The binder covers a surface formed by a helix, nearby strands and loops of PTS sugar transporter subunit IIA from a Spirochaetaceae bacterium. All structures and binding outcomes described here are computed, and none has been measured.

Target sequence: MLKEALSQDLVTVGLSVRNKQEVIDALLDMLCSTGKVKDRRQALQDILANEQRMSTGLEQGIAIPHAKTDAVDEMIACVAVSDRKIDFESIDHKPAHIFIMTLSPKGQTGPHMKFLAEVSRLLKDKKAREKVVAARDSAELFELLTG

Starting sequence of the 74-residue minibinder: LQEIFNPIEASLERGLFIAFNPVPREEIRDQIRELEGAEEILERIKNAGEDVETAKELLEAADIFIELLEDKLQ

This is the structural model for those sequences.
Amino acid sequence: MLKEALSQDLVTVGLSVRNKQEVIDALLDMLCSTGKVKDRRQALQDILANEQRMSTGLEQGIAIPHAKTDAVDEMIACVAVSDRKIDFESIDHKPAHIFIMTLSPKGQTGPHMKFLAEVSRLLKDKKAREKVVAARDSAELFELLTG
Amino acid sequence: LQEIFNPIEASLERGLFIAFNPVPREEIRDQIRELEGAEEILERIKNAGEDVETAKELLEAADIFIELLEDKLQ
């Protein structure tokens, strides 16, 4: 599932962002580069609405901003590791540096939840998280996520 | 079927939240039971031949979150 949803173009390291809004914008720009986001404004609004309903900053330095949106016709996802730690309003009050964004059509539940479950299982492992944070480039990170 | 899948999706998202955040152990156990109930519903949908691919995908997700929550109880 991760292999099917990700490509090296949708995985990056050293993301240069300073705050939560810049993280969301950068991740959305990565997804827009696929040409599969039909309406960036709508996608952004849906992400921000979901974030206001419930912060997607998790423990262990992970944040998963996501939304169901009419702006896409299929589930798409990207992964980024930032060059600095970002306050994502996590419950543990610790910053995040591993980010996953997904967009999924409103009438489609299965691929979205399967992807989130698989990435969660991978990132729950401390050694896997350490390798992800230490990845030197997109190719290495892509192999860690899909291998 | 969407009116059945939407509550199951919400339950899976609660599982994600519980897997990665500190919650009382009884809440973890309650979520495992809720996900197991969701699996029973999904198995019936799959066996009835209705939207089998969605049901399979949600079953896979539920299995993973149950595993993560059970590991958290260890």

The binder meets the target through its first and third helices and the loop after helix 1. Substitutions are always in the binder. Each mutant is built on, and compared with, the best design so far, called the reference.

The predicted affinity of A19Q + A61I comes out far behind that of the starting design. In helix 1, Gln19 loses the backbone hydrogen bond that Ala19 makes to target Lys124. In helix 3, Ala61 touches target Met113, whereas Ile61 also reaches Gly110 and Lys114. Binder Glu9 and Leu12 lose their packing on Met113 while other residues take it up, suggesting that the bulkier side chain shifts the fit.

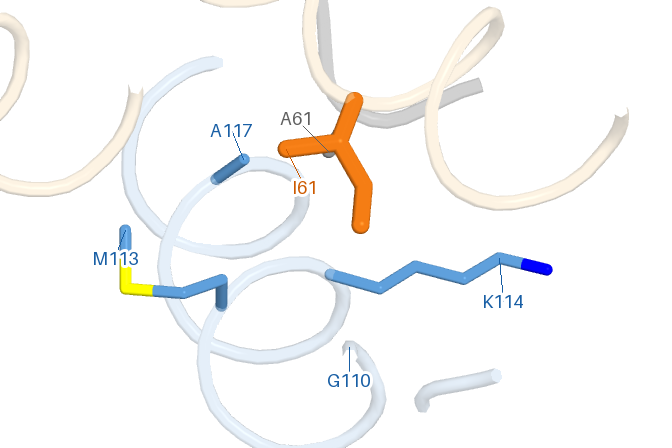
A61I beside target Gly110, Met113, Lys114 and Ala117, with the old side chain gray, the new one orange and target residues blue. In every panel, a dashed line is a polar contact in that particular model; only those that persist from model to model count as bonds in the text.

Should the binder carry E13I + L16M + F17H, its affinity is expected to rise, and this mutant becomes the reference. All three sites lie in helix 1. Ile13 gives up the glutamate's salt bridge to target Arg53 but still packs on Met113, a good partner for a nonpolar side chain. Met16 packs on target Ile64, which Leu16 only grazes. His17 lies against target Met54 and Leu58, whereas Phe17 meets Ile91. Better nonpolar packing may explain the gain, though no single substitution can be credited.

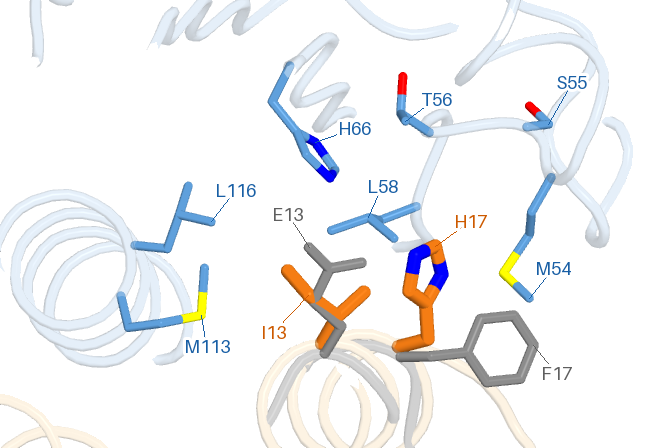
E13I and F17H near target Met54, Leu58, His66 and Met113.

If N21Y + A61Y were made, binding would probably be severely compromised. In the reference, loop residue Asn21 hydrogen-bonds to the backbone of target Glu59, and Ala61 rests on target Met113. The mutant has no reliably modelled position on the target, so its contacts cannot be read, although crowding at binder position 61 is again plausible.

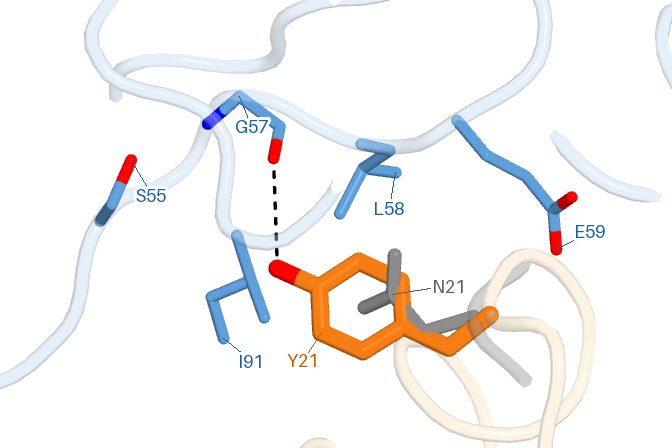
N21Y near target Leu58, Glu59 and Ile91.

F5L + F20Y + L68E is predicted to associate with the target far less readily than the reference. Binder position 5 has little contact with either side chain. Tyr20 hydrogen-bonds to target Ser120 and the Glu59 backbone but loses the phenylalanine's packing on Ile62 and Leu123. In helix 3, Glu68 trades the leucine's packing on target Ser120 and Arg121 for hydrogen bonds. The new polar contacts apparently fail to repay the lost nonpolar ones.

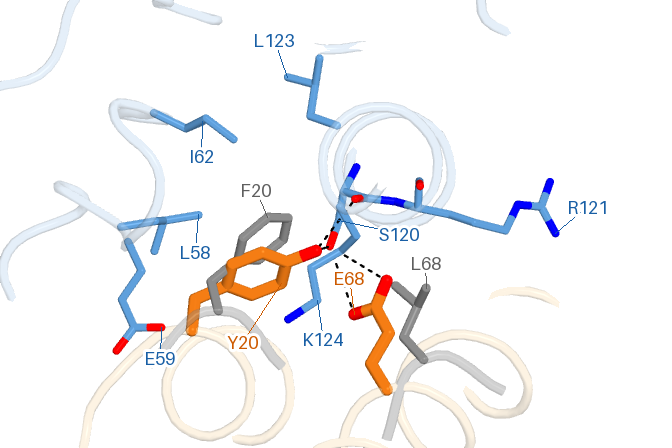
F20Y and L68E near target Ile62, Ser120, Arg121, Leu123 and Lys124.

In the modelled complex, N6D + H17F + N21R is roughly affinity-neutral, and the reference stands. Binder position 6 only brushes target Thr109, before and after. Phe17 keeps the histidine's contacts with target Met54 and Leu58 and adds Thr56, so either ring seems to serve. Arg21 replaces the hydrogen bond to target Glu59 with bonds to the Ser55 and Gly57 backbone and packs on Ile91, apparently an even exchange.

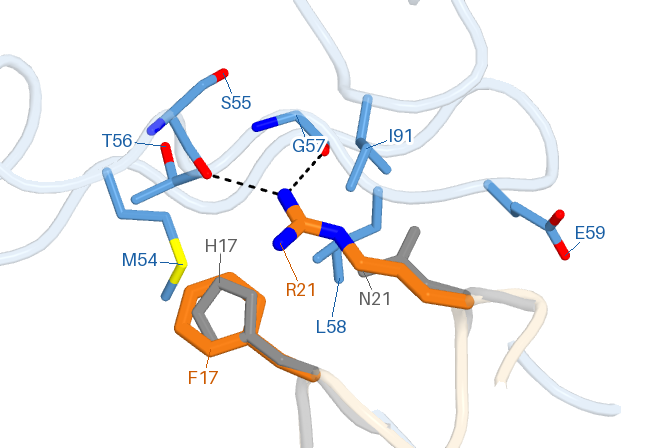
H17F and N21R near target Met54, Ser55, Gly57, Leu58, Glu59 and Ile91.

The computed affinity of N21Q + E57L comes out ahead, making it the new reference. Gln21 loses the hydrogen bond to target Glu59 and makes only glancing contact. In helix 3, Leu57 keeps the glutamate's packing on target Gly110 and Pro111 and extends to Lys114, which binder Ile64 now also touches. Glycine, proline and the hydrocarbon stem of a lysine plausibly suit leucine better than a carboxylate.

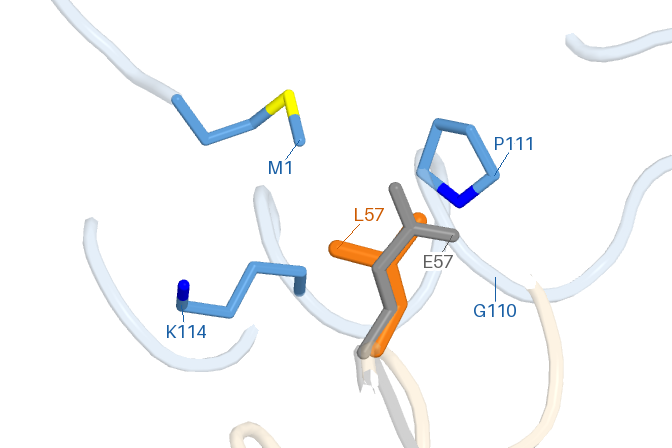
E57L beside target Gly110, Pro111 and Lys114.

With Q21N + E43R, affinity is expected to hold about steady, and neither substitution is kept. Asn21 restores the hydrogen bond to the backbone of target Glu59, while position 43 in helix 2 makes no lasting contact with either charge. Since reverting position 21 has so little effect, Leu57 is the likelier source of the preceding gain.

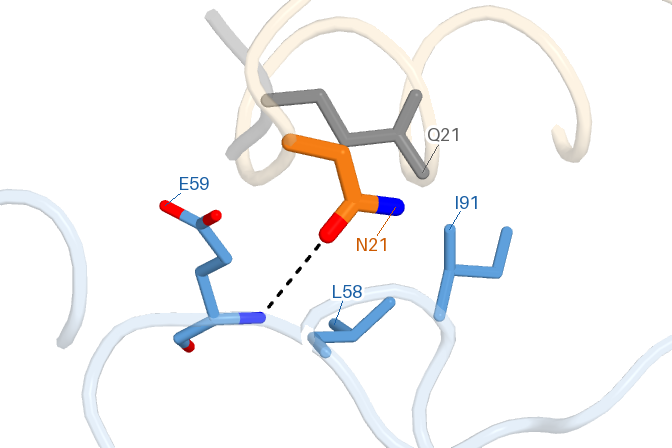
Q21N near target Leu58, Glu59 and Ile91.

If Q2E + E9N + F65L were made, binding would probably be weakened. Binder position 2 remains peripheral. In helix 1, Asn9 hydrogen-bonds to target Thr109 and still touches Met113 but cannot form the glutamate's salt bridge to Lys68. In helix 3, Leu65 scarcely reaches target Ala117, on which Phe65 packs. Either the lost charge pair or the thinner packing could be responsible.

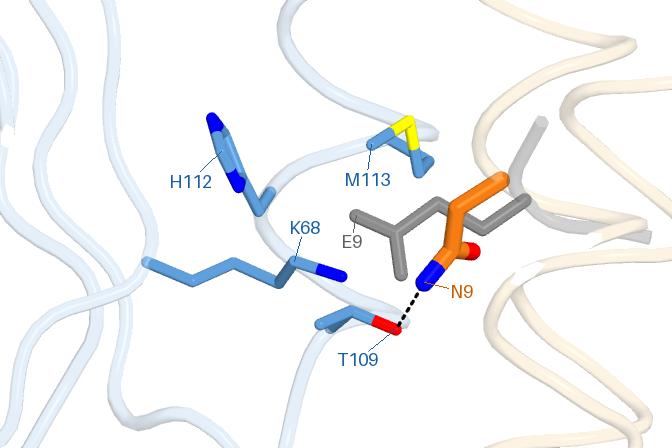
E9N near target Lys68, Thr109, His112 and Met113.

P22T + Q31I + F65Y is predicted to associate about as readily as the reference, which is retained. Loop residue Thr22 has less contact with target Glu59 than the proline does, and position 31 stays clear of the target. Tyr65 preserves the packing on target Ala117, adds Ser120, and hydrogen-bonds to the backbone of Leu116 and Ala117. The site seems to accept a hydroxyl on the ring without an evident benefit.

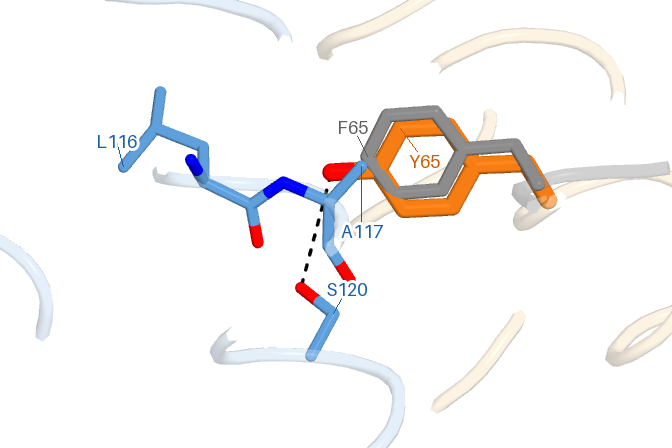
F65Y beside target Leu116, Ala117 and Ser120.

L12M + A19I + L68I is likewise modelled as an affinity-neutral change and is not carried forward. Met12 packs on target Met113 as the leucine does, and Ile19, like the alanine in this reference, only skims target Lys124. Ile68 retains the leucine's contacts with target Ser120, Arg121 and Lys124. Swapping similar nonpolar side chains appears to be tolerated at binder positions 12 and 68.

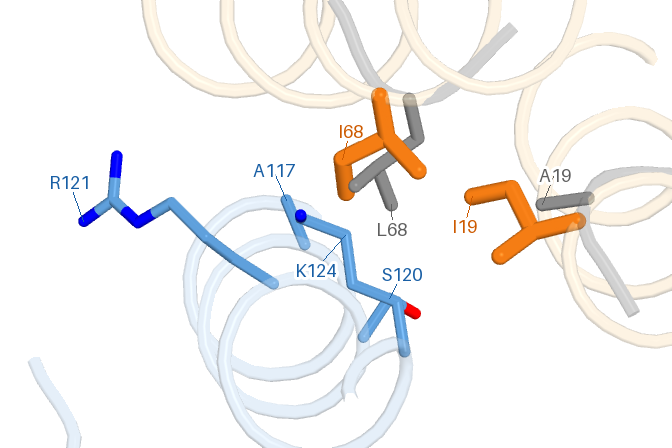
L68I and A19I near target Ala117, Ser120, Arg121 and Lys124.

The predicted affinity of F20H + E60L + K72E falls far behind the reference. The smaller, more polar His20 gains a backbone hydrogen bond with target Glu59 but, like Tyr20, loses Ile62 and Leu123. In helix 3, Leu60 still packs on target Lys114 but forfeits the glutamate's salt bridge. Glu72 forms a salt bridge with target Lys124, which Lys72 hardly touches, yet this evidently does not offset the losses.

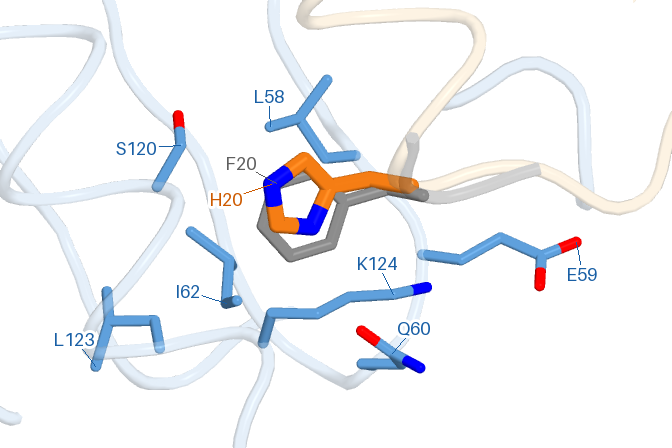
F20H near target Leu58, Ile62, Ser120, Leu123 and Lys124.

Should the binder carry Q21N + P22T + I41T, its affinity is expected to increase, and this mutant becomes the reference. Asn21 packs on target Glu59 and hydrogen-bonds to its backbone. Thr22 replaces the proline's packing with hydrogen bonds to Glu59 from both its side chain and its backbone, which proline cannot donate. Neither loop substitution brings a gain in earlier mutants, so the two may work together. Position 41 in helix 2 makes no steady contact, but an indirect contribution cannot be excluded.

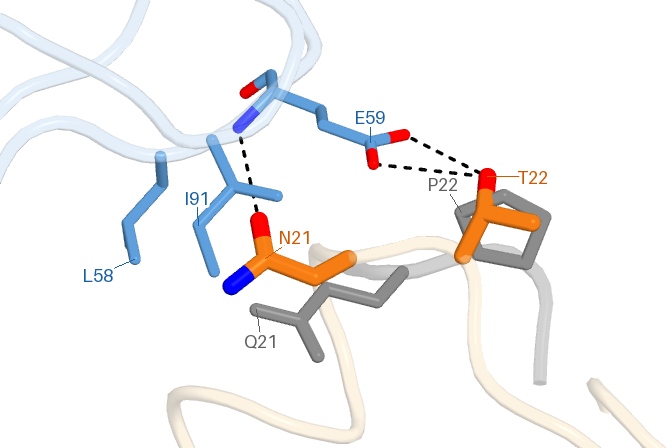
Q21N and P22T near target Leu58, Glu59 and Ile91.

If E9D + L12A + E67S were made, binding would probably be greatly impaired. Asp9 keeps the salt bridge to target Lys68 but loses the glutamate's packing on Lys68, Thr109 and Met113. Ala12 still touches target Met113, though with a much smaller side chain, and Ser67 loses a marginal contact with target Arg121. The result suggests that helix 1 needs side-chain length here as well as charge.

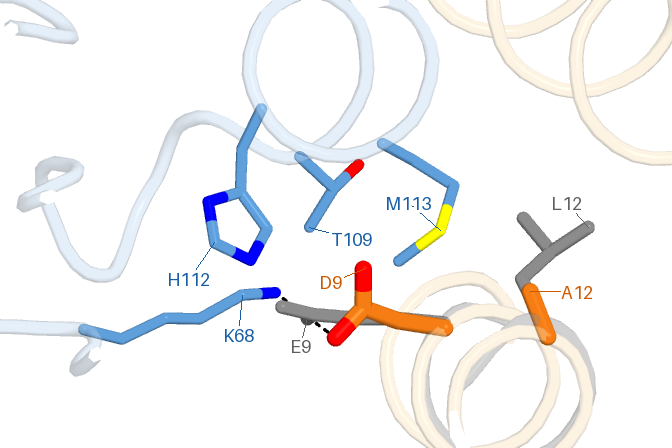
E9D and L12A near target Lys68, Thr109, His112 and Met113.

A19Y + N21E + A61M is computed to associate far less readily than the reference, and no dependable arrangement of the complex emerges. The residues replaced contact target Lys124, Glu59 and Met113, respectively. Both alanines give way to much larger side chains, and binder Glu21 could place a negative charge near target Glu59. Any of these might disturb the fit.

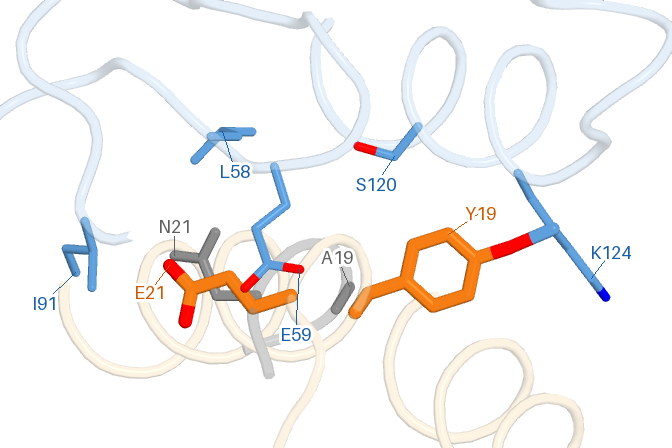
N21E and A19Y near target Glu59, Ile91, Ser120 and Lys124.

M16H + N21E + A61W is predicted to be a strongly affinity-reducing change, again without a well-defined complex. His16 puts a polar ring where methionine packs on target Ile64 and Leu116, and Glu21 repeats the possible repulsion with target Glu59. Trp61 is far larger than the alanine facing target Met113. Every mutant that enlarges binder position 61 fares much worse, which points to limited room, although none changes that position alone.

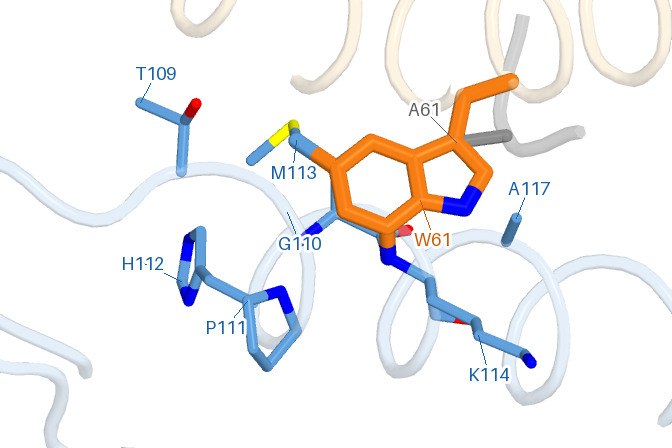
A61W beside target Gly110, Met113, Lys114 and Ala117.

The computed affinity of I28T + E40R comes out about even with the reference, which stays in place. Both sites lie in helix 2 and make no sustained contact with the target before or after substitution, consistent with the lack of effect.

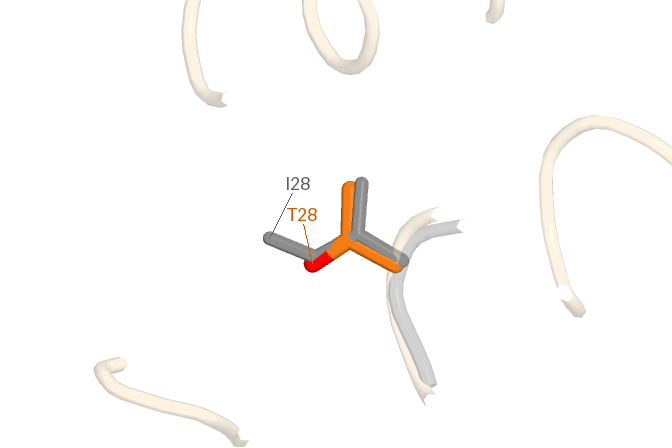
I28T, with no target residue close enough to be drawn.

With Q2M + F20W, affinity is expected to remain about the same, and the reference is kept. Met2 exchanges the glutamine's hydrogen bond to target Thr109 for packing on Gly107. Trp20 retains all the phenylalanine's contacts, adds target Gln60 and hydrogen-bonds to Ser120. Unlike tyrosine and histidine, it still reaches target Ile62 and Leu123, which may be why it is tolerated.

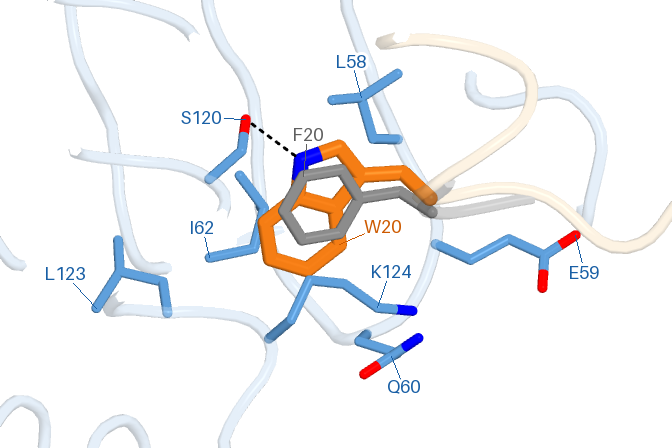
F20W near target Leu58, Gln60, Ile62, Ser120, Leu123 and Lys124.

The best design overall carries E13I + L16M + F17H + P22T + I41T + E57L, with position 21 returned to asparagine. It is predicted to bind far better than the starting design, through a confidently modelled interface.

Final sequence: LQEIFNPIEASLIRGMHIAFNTVPREEIRDQIRELEGAEETLERIKNAGEDVETAKLLLEAADIFIELLEDKLQ

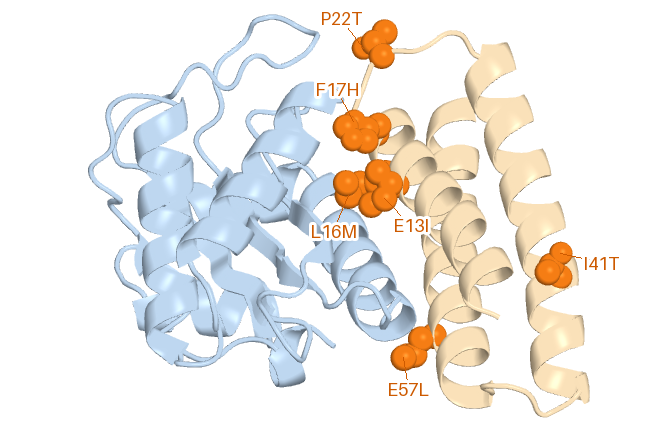
The whole final complex, with the target pale blue, the binder pale orange and side chains that differ from the start as orange spheres.

The predictions favor a largely nonpolar binder face along the target helix from Thr109 to Lys124. Binder Leu12, Ile13, Leu58 and a small Ala61 surround target Met113, while binder Leu57 covers target Gly110, Pro111 and Lys114. Binder Ile64, an aromatic ring at 65 and leucine or isoleucine at 68 continue the packing over target Ala117 to Lys124. Binder position 20 suits phenylalanine or tryptophan, which reach target Ile62 and Leu123, with methionine at 16 and a ring at 17 covering the neighboring surface.

The favored polar contacts are binder Glu9 with target Lys68, binder Glu60 with target Lys114, and the binder's Asn21 and Thr22 with target Glu59. Judging from mutants that all combine substitutions, the predictions argue most against enlarging binder Ala61. They also disfavor shortening Glu9, shrinking Leu12, placing tyrosine or histidine at 20, and introducing glutamate at 21 or 68. Extra hydrogen bonds appear to be a poor exchange for nonpolar packing on this surface.